Side-chain changes in a nanobody against a fungal RING-finger domain

The site on this putative RING-finger domain protein from Aspergillus fumigatus poses a problem of mixed chemistry. A tryptophan, leucines and prolines lie among acidic and basic side chains, so a binder has to cover greasy surface while accommodating charges of both signs. The binder here is a nanobody of 117 residues. All structures and outcomes below come from computation, and none from measurement.

Target sequence: MFTATPKRRLEHLDEAAPVKSLQQWQASWCSEESPLLSKDDPLTCTICLEEVLTPQPVHCLGCRHVLHCWCLEKWFLRFHNTCPVCHRTICSDETVDIV

Starting nanobody: QVQLQESGGGLVQPGGSLRLSCAASGFTDDIYSMRWYRQAPGEEREFVAFISFISGVINYADSVKGRFTISRDNGKNTLYLQMNSLKPEDTAVYFCVADIYYAPPSWGQGTQVTVSS

Backbone model:
């Protein structure tokens, strides 16, 4: 995680949690989980406090918390490496960036 | 420290086409993604399109998918929005937005697109 450049930090984020539209990502949940995941409940980005709309891009976090792609990227650039909601680590392979 | 200037708006008939440009100046190497938004009078700002300079991922609002194409030049200083099959509902001021390392997003002043017979 000790990359020298912000571009490299965001590349690691993409490798760990690829970007998809919220709609595309939610569809993969239904194939593995309950069919009730297609509910109409609005999802709110905890960083900007605005709704994440289904065509908008998100990073596909393992914890399945939803934040706007650009919001999470800004969060990550401030030297955070965890989900802002549940604090689960996003990028765990820091030794690759230091070597 | 990034400035954005939109151009290419205008009056067009339904079914017509326009290409919007967003010229970036200043520390443009600090841009990691760009977005298009639009706002009609009395309405909230609406997401239109997104492009990542890191992953190359592109996303569109459902209302414009298949009709609009976001792209950029090889120099990465100009963002484009090709708008085809324009409808009266596309009438709005269109804003370009740049996401910048370690700074708030930069917004252009907007360019008016009017689709009317």
């Amino acid at each position: 995680m000790f990359t020298a450049t912000p571009k490299r930090r965001l590349e690691h984020l993409d490798e760990a949690a690829p970007v998809k539209s919220l709609q595309q990502w939610q569809a993969s949940w239904c194939s593995e989980e309950s069919p009730l995941l297609s509910k109409d409940d609005p999802l709110t980005c905890t960083i900007c406090l605005e709704e994440v709309l289904t065509p908008q891009p998100v990073h596909c976090l393992g914890c399945r918390h939803v934040l706007h792609c650009w919001c999470l990227e800004k969060w990550f650039l401030r030297f955070h490496n965890t989900c802002p909601v549940c604090h689960r680590t996003i990028c765990s392979d820091e030794t690759v960036d230091i070597v | 420290q990034v400035q954005l200037q939109e151009s290419g708006g205008g009056l067009v008939q339904p079914g017509g086409s326009l290409r919007l440009s967003c010229a970036a100046s200043g520390f443009t190497d600090d841009i990691y993604s760009m977005r298009w938004y639009r706002q009609a009078p009395g309405e909230e700002r609406e997401f239109v399109a997104f492009i990542s300079f890191i992953s190359g991922v592109i996303n569109y609002a459902d209302s414009v998918k298949g009709r609009f194409t976001i792209s950029r030049d090889n120099g990465k200083n100009t963002l484009y929005l090709q708008m085809n099959s324009l409808k009266p509902e596309d009438t709005a001021v269109y804003f370009c937005v740049a996401d910048i390392y370690y700074a708030p997003p930069s917004w252009g002043q907007g360019t008016q697109v009017t689709v009317s017979s």

Numbering runs sequentially along each chain and follows no antibody scheme. In the starting model, the nanobody's R35, F47, F50 and D99 gather around target W70. Its Y32, I54 and Y101 cover helical surface that includes target K7, L10 and L77, while the backbones of its I100 and A103 hydrogen-bond to target K74. Every mutation is in the nanobody, and each mutant is compared with the baseline, the best design so far.

The first mutant combines R35L in CDR1 with I54L in CDR2. I'd call the pair a heavy loser for predicted binding. In the baseline, R35 lies against target W70, and I54 against target K7, L10 and E11. The mutant has no reliable pose, so its contacts cannot be read. Removing a long, charged side chain is chemically the bigger change, but either mutation could be responsible.

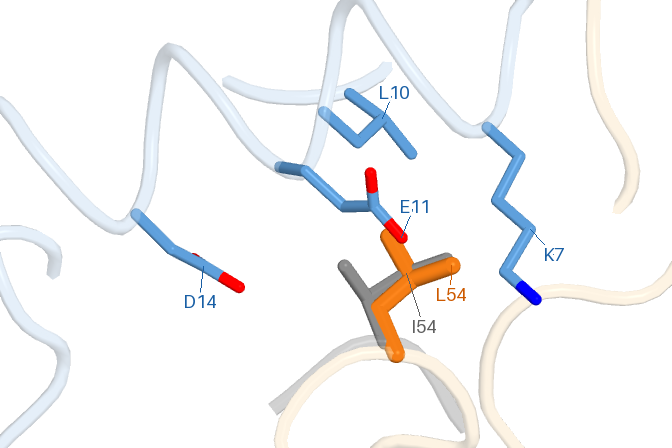
I54L near target K7, L10, E11 and D14, with the mutant laid onto the earlier pose, the old side chain in gray, the new one in orange and target residues in blue. Dashes in these pictures mark polar contacts in a single prediction; the description keeps to bonds found in a majority of the models.

Checked in silico, F50M looks like a binder downgrade. F50, in CDR2, rests on target P57, C69 and W70. Methionine keeps C69 and W70 but gives up P57. Elsewhere, binder Y37 meets target W70, and binder V57 leaves target V19. A flexible chain probably covers this patch less well than a broad, flat ring.

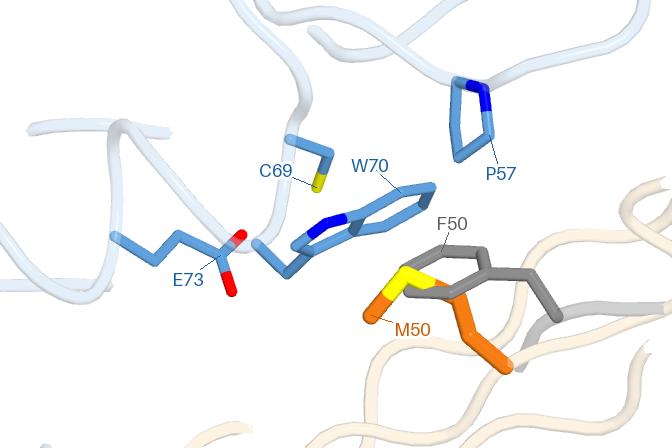
F50M beside target P57, C69, W70 and E73.

If the binder takes on Y102R, its engagement with the target is predicted to be preserved. The CDR3 tyrosine has no lasting contact, and arginine only grazes target R78. Bringing like charges together might seem costly, but so marginal an approach may leave both comfortably in water. With no gain, the baseline stays.

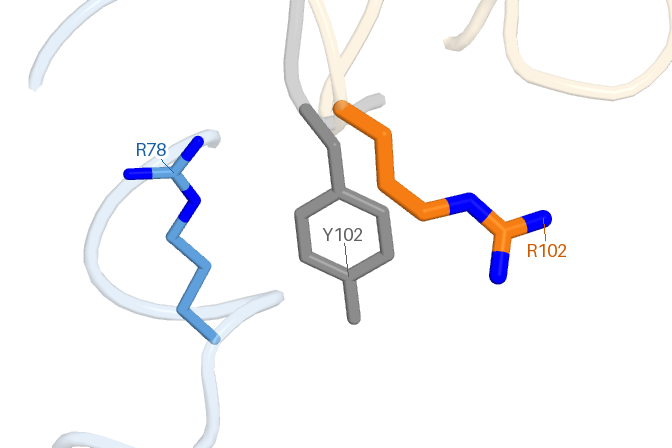
Y102R near target R78, with the old binder laid onto the new pose.

The computed consequence of Y102M is preserved binding. Methionine also just brushes target R78, where tyrosine has no steady partner. Aromatic, charged and flexible nonpolar side chains all fare alike, which suggests that position 102 contributes little in this pose.

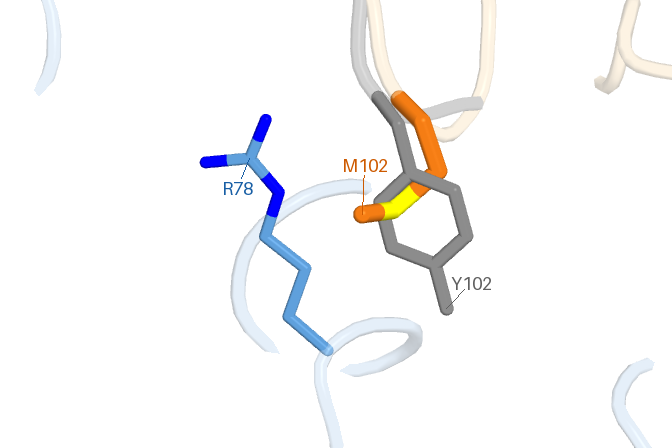
Y102M near target R78.

Following F50L, the modelled complex shows impaired binding. Leucine still touches target W70 but loses the phenylalanine's contacts with target P57 and C69, and binder V57 again parts from target V19. Together with the methionine result, this implies that hydrophobicity alone is insufficient at position 50. The ring's reach and shape seem to matter, and F50 stays.

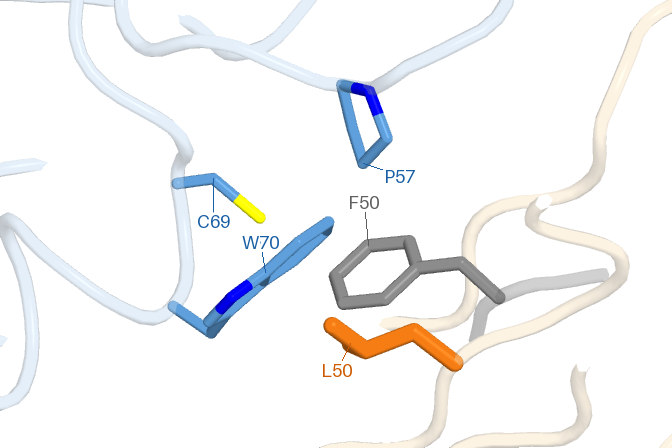
F50L beside target P57, C69 and W70.

The next mutant pairs Y32Q with I54K, and I'd call it a loser by a wide margin for predicted binding. Y32, in CDR1, lies across target L10, E73 and L77, while I54 meets target K7, L10 and E11. No dependable pose emerges after the change. Both mutations put more polar groups beside target L10, which plausibly spoils a hydrophobic patch, though their effects cannot be separated.

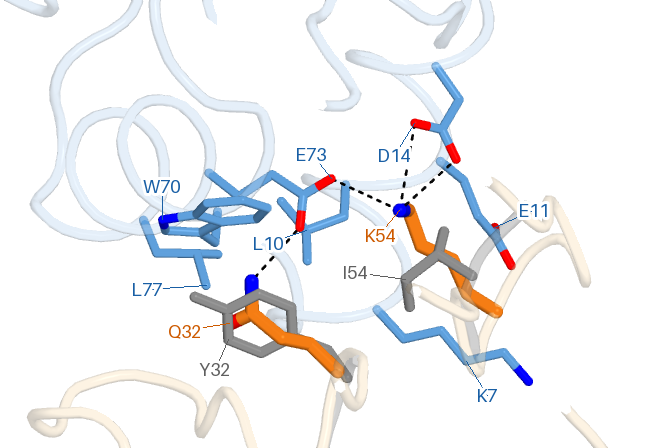
Y32Q and I54K among target K7, L10, E11, D14, W70, E73 and L77.

Checked in silico, I54A with A103F looks like a downgrade. Alanine at 54 retains target L10 but no longer reaches target K7 or E11. At 103, in CDR3, the hydrogen bond to target K74 survives, as a bond made by the backbone can when the side chain changes. Lost packing at 54 is the visible explanation, but a cost from the phenylalanine cannot be excluded.

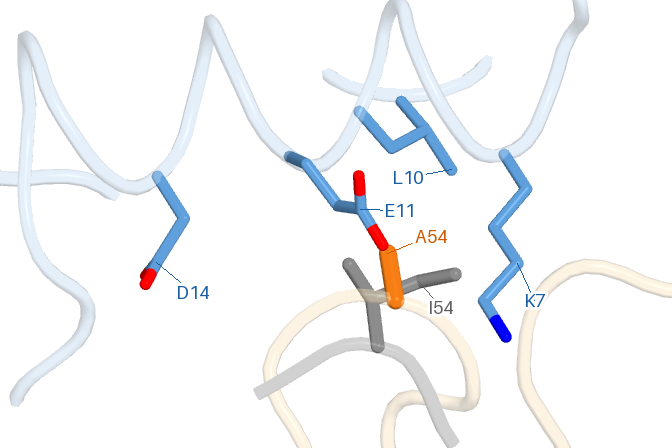
I54A near target K7, L10, E11 and D14.

If the binder takes on Y32R and F50K, its engagement is expected to be severely impaired. The original rings cover target L10, E73 and L77 from position 32, and target P57, C69 and W70 from position 50. The mutant cannot be placed with confidence. Charged groups are costly to strip of water, and nearby target E73 may be too little compensation on such largely nonpolar surfaces.

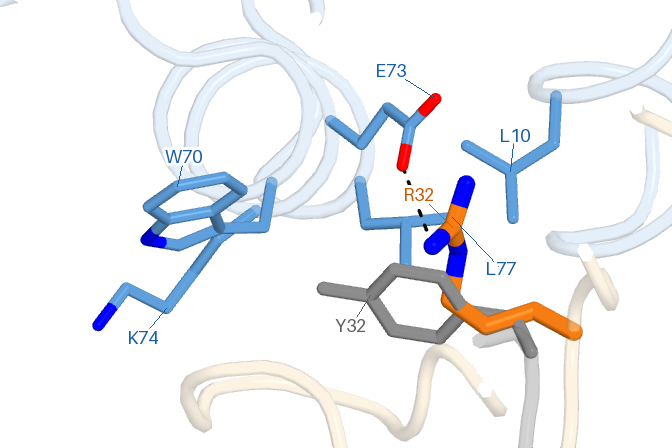
Y32R among target L10, W70, E73, K74 and L77.

The predicted consequence of R35S is greatly weakened binding. R35 lies against target W70, and with serine there the model finds no convincing pose. This single mutation shows that position 35 matters in its own right. Arginine can lay its long chain and flat, positive tip against a tryptophan ring, an interaction that serine presumably cannot replace.

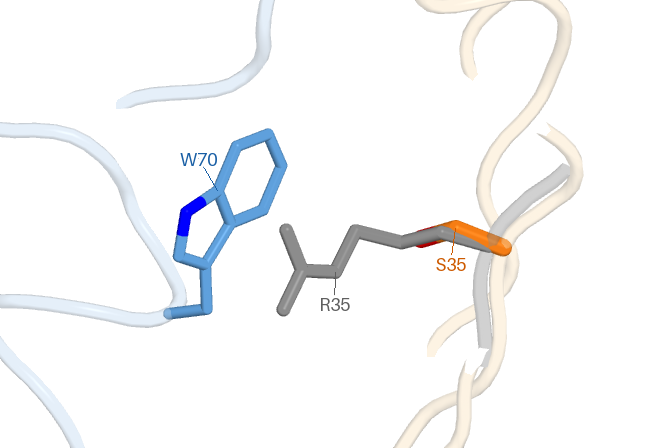
R35S beside target W70, with the mutant laid onto the earlier pose.

Following D99M, the modelled complex shows essentially unchanged binding. Both side chains at this CDR3 position touch target W70, and binder Y102 picks up a contact with target F79 to no clear benefit. The aspartate's charge therefore seems dispensable, but methionine offers no advantage and is not carried forward.

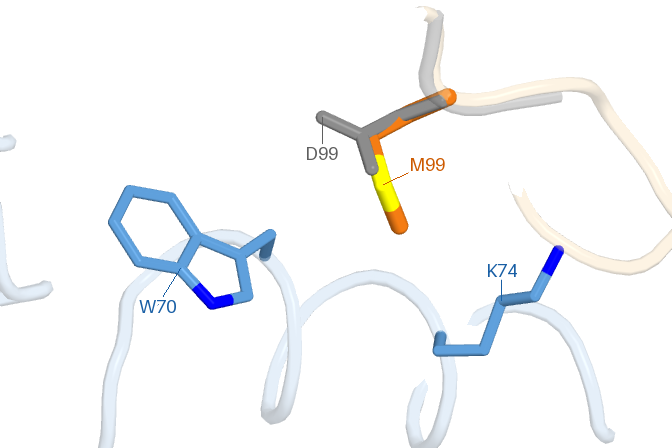
D99M near target W70 and K74.

I'd call R35F a heavy loser for predicted binding. The baseline's contact between R35 and target W70 gives way to a complex with no trustworthy pose. Phenylalanine might seem a natural partner for tryptophan, yet it fares as poorly as serine. Bulk is apparently insufficient, and arginine's charge, length or hydrogen bonding may be what this position needs.

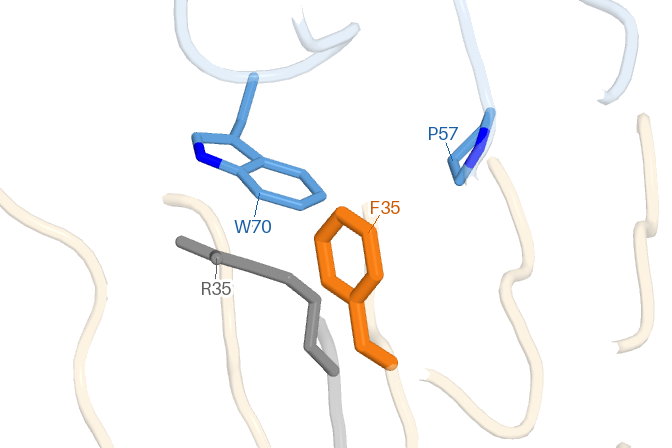
R35F near target P57 and W70.

Checked in silico, S33H looks like a wash. Serine at this CDR1 position has no steady contact, whereas histidine leans on target E73 and hydrogen-bonds to it. The contacts alone do not explain the lack of gain. Perhaps the new bond merely replaces bonds to water. The starting design remains the baseline.

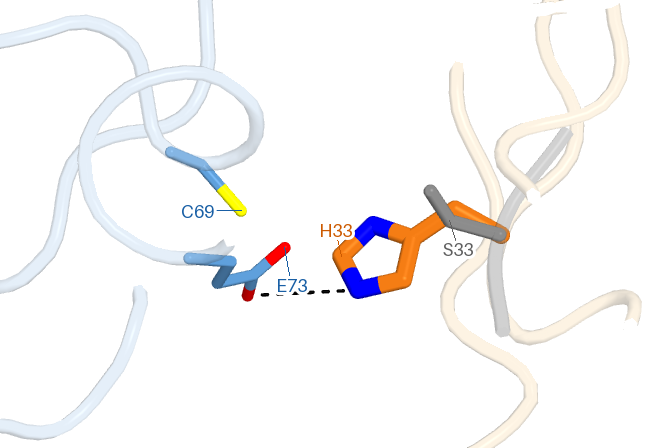
S33H near target C69 and E73.

If the binder takes on S55R and A103W, its engagement is predicted to be enhanced. S55, in CDR2, hardly reaches target D14. Arginine extends along target L10 and D14 and forms salt bridges with target D14 and E73, matching a positive tip to an acidic patch. W103 keeps the backbone hydrogen bond to target K74, and neighbouring binder Y102 settles against target R78. The salt bridges are the most visible reason for the gain, although neither mutation is tested alone. Both enter the new baseline.

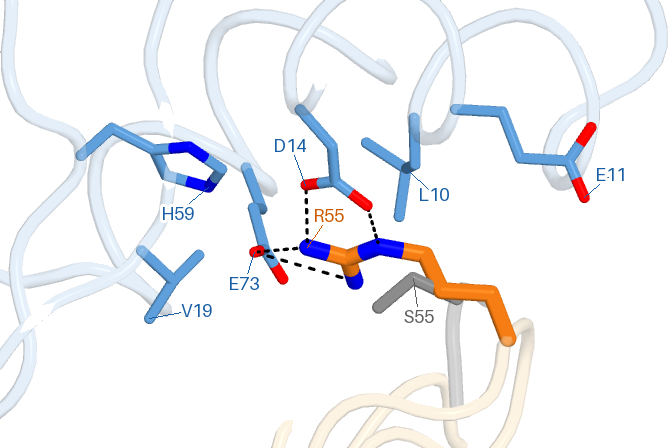
S55R among target L10, E11, D14, V19, H59 and E73, with the old binder laid onto the new pose.

The computed consequence of D29S is preserved binding. Neither aspartate nor serine at this CDR1 position holds a contact with the target. Framework residue F47 loses touch with target P55 at no evident cost, suggesting that this contact is peripheral. The mutation is left behind.

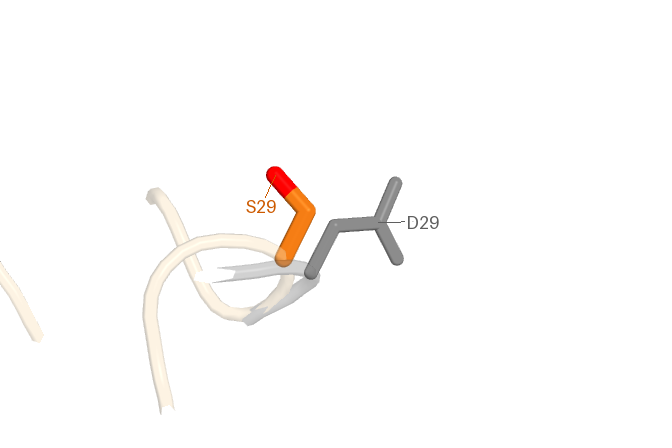
D29S, with no target residue close enough to be drawn.

Following S33D and Y101L together, the modelled complex shows about the same binding. S33 only skims target W70 in this baseline, and aspartate there puts a negative charge close to target E73. In CDR3, leucine keeps the contact that Y101 makes with target L77 and adds a backbone hydrogen bond to target R78. A level result from a pair can mean that both mutations are inert or that their effects cancel. The baseline is unchanged.

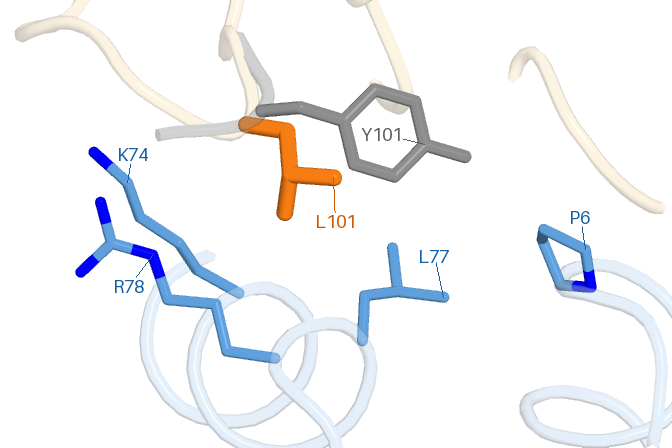
Y101L near target P6, K74, L77 and R78.

The next mutant carries R55N and W103A, and I'd call it a major loser for predicted binding. Asparagine touches and hydrogen-bonds to target D14, but the salt bridges to target D14 and E73 disappear, along with this position's packing against target L10. Alanine at 103 keeps the backbone bond to target K74.

The surrounding interface shifts too. Binder Y32 trades its hydrogen bond to the backbone of target W70 and its contact with target K74 for packing against target L10 and E73. Binder I54 gains target E11, and binder F47 loses target P55. The result fits an important role for the charge at 55, though removing the tryptophan may contribute. R55 and W103 both stay.

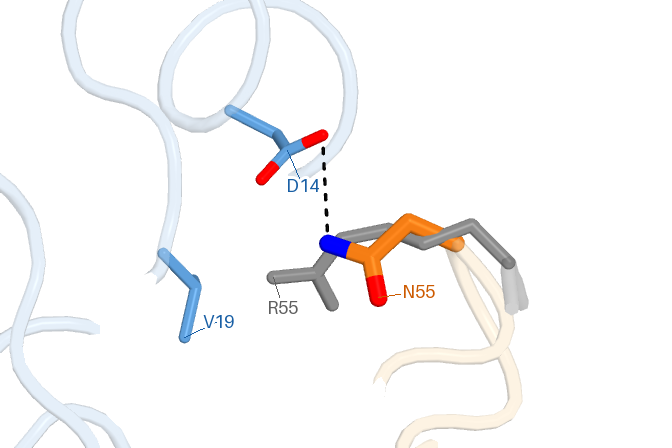
R55N near target D14 and V19, with the old binder laid onto the new pose.

Checked in silico, Y101L on its own looks like a binder upgrade. Tyrosine rests on target L77, while leucine lies against both L77 and R78 of the target. The compact, branched side chain may fit better against the target's leucine and the nonpolar stretch of its arginine. Y101L joins the baseline. Because this mutant differs from the earlier S33D and Y101L pair only at position 33, the aspartate appears to have cancelled the benefit, plausibly through repulsion from target E73.

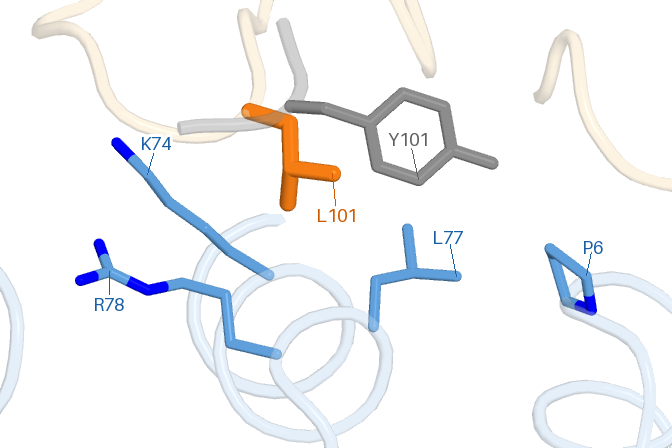
Y101L beside target P6, K74, L77 and R78.

If the binder takes on Y32A and L101G, its engagement is expected to be sharply impaired. In the baseline, Y32 hydrogen-bonds to the backbone of target W70 and lies against target K74 and L77, while L101 covers target L77 and R78. Alanine retains only a glancing contact with L77, and glycine scarcely meets K74 and R78. Stripping both side chains probably leaves this target helix poorly covered, and glycine may also loosen CDR3. The share of each mutation is unknown, and neither is kept.

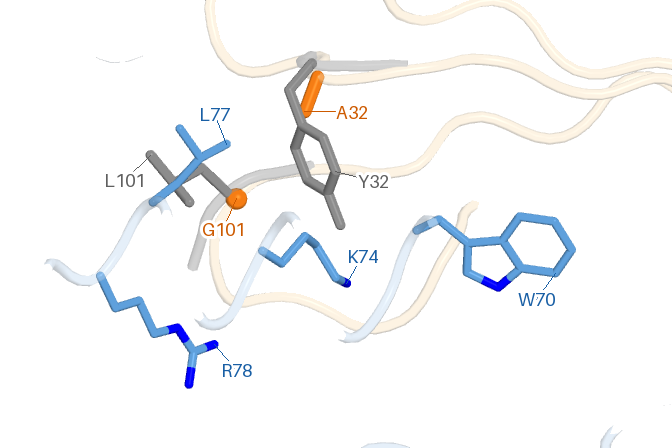
Y32A and L101G near target W70, K74, L77 and R78.

The predicted consequence of D99H with P104W, both in CDR3, is weakened binding. Histidine touches target W70 as aspartate does. P104 makes a faint contact with target K74, and tryptophan there finds no steady partner. These small contact changes do not readily explain the loss. Proline may help hold the loop's shape, or histidine may sit less comfortably at 99 than aspartate or methionine. The baseline stands.

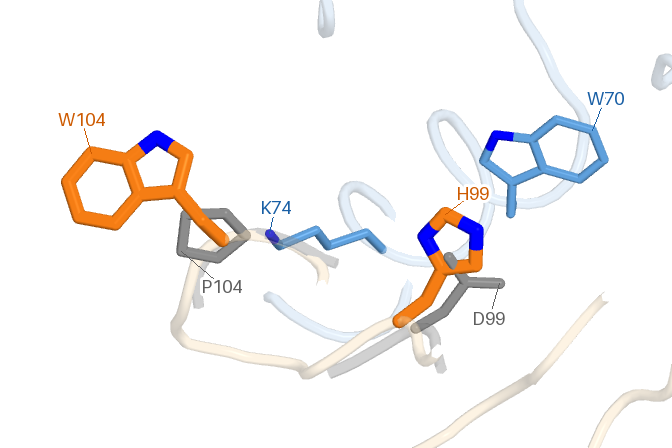
D99H and P104W near target W70 and K74.

The best design overall carries S55R, Y101L and A103W. Its predicted binding is far better than that of the starting nanobody, and its interface is modelled with confidence.

Final nanobody: QVQLQESGGGLVQPGGSLRLSCAASGFTDDIYSMRWYRQAPGEEREFVAFISFIRGVINYADSVKGRFTISRDNGKNTLYLQMNSLKPEDTAVYFCVADILYWPPSWGQGTQVTVSS

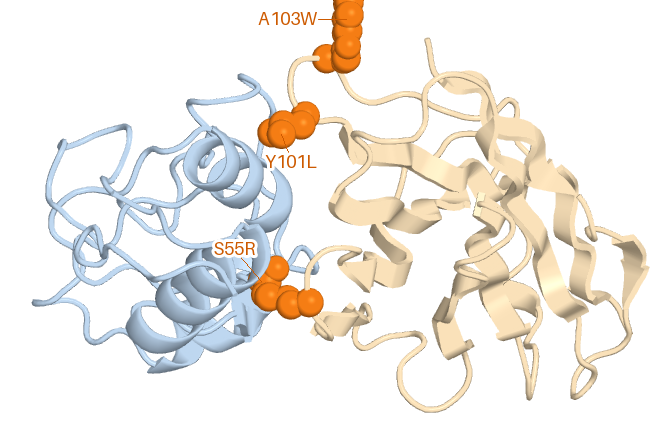
The whole final complex, with the target in pale blue, the binder in pale orange and the side chains changed by S55R, Y101L and A103W as orange spheres.

The predictions favor a binder that surrounds target W70 with an arginine at 35 and an aromatic ring at 50, the preferences best supported by single mutations. Beside them, binder F47 covers target Q56, P57 and W70, binder Y37 hydrogen-bonds to target Q56, and binder N59 touches target P57, though these positions are untested. Along target K74, L77 and R78, the models favor leucine at 101 and a CDR3 whose backbone at 100 and 103 can hydrogen-bond to the lysine. Paired mutations give less direct support for tyrosine at 32, isoleucine at 54 against target L10, and an arginine at 55 that reaches target D14 and E73, accompanied by tryptophan at 103.

The predictions disfavor replacing R35 with a small or nonpolar residue, exchanging the ring at 50 for an aliphatic chain, and placing an acid at 33 beside target E73. Mutants that shrink or charge positions 32 and 54 also fare poorly, as does D99H combined with P104W. Positions 29, 99 and 102 accept the single mutations tried without improving, as does 33 with histidine, so an added contact is not by itself a reason to expect tighter binding.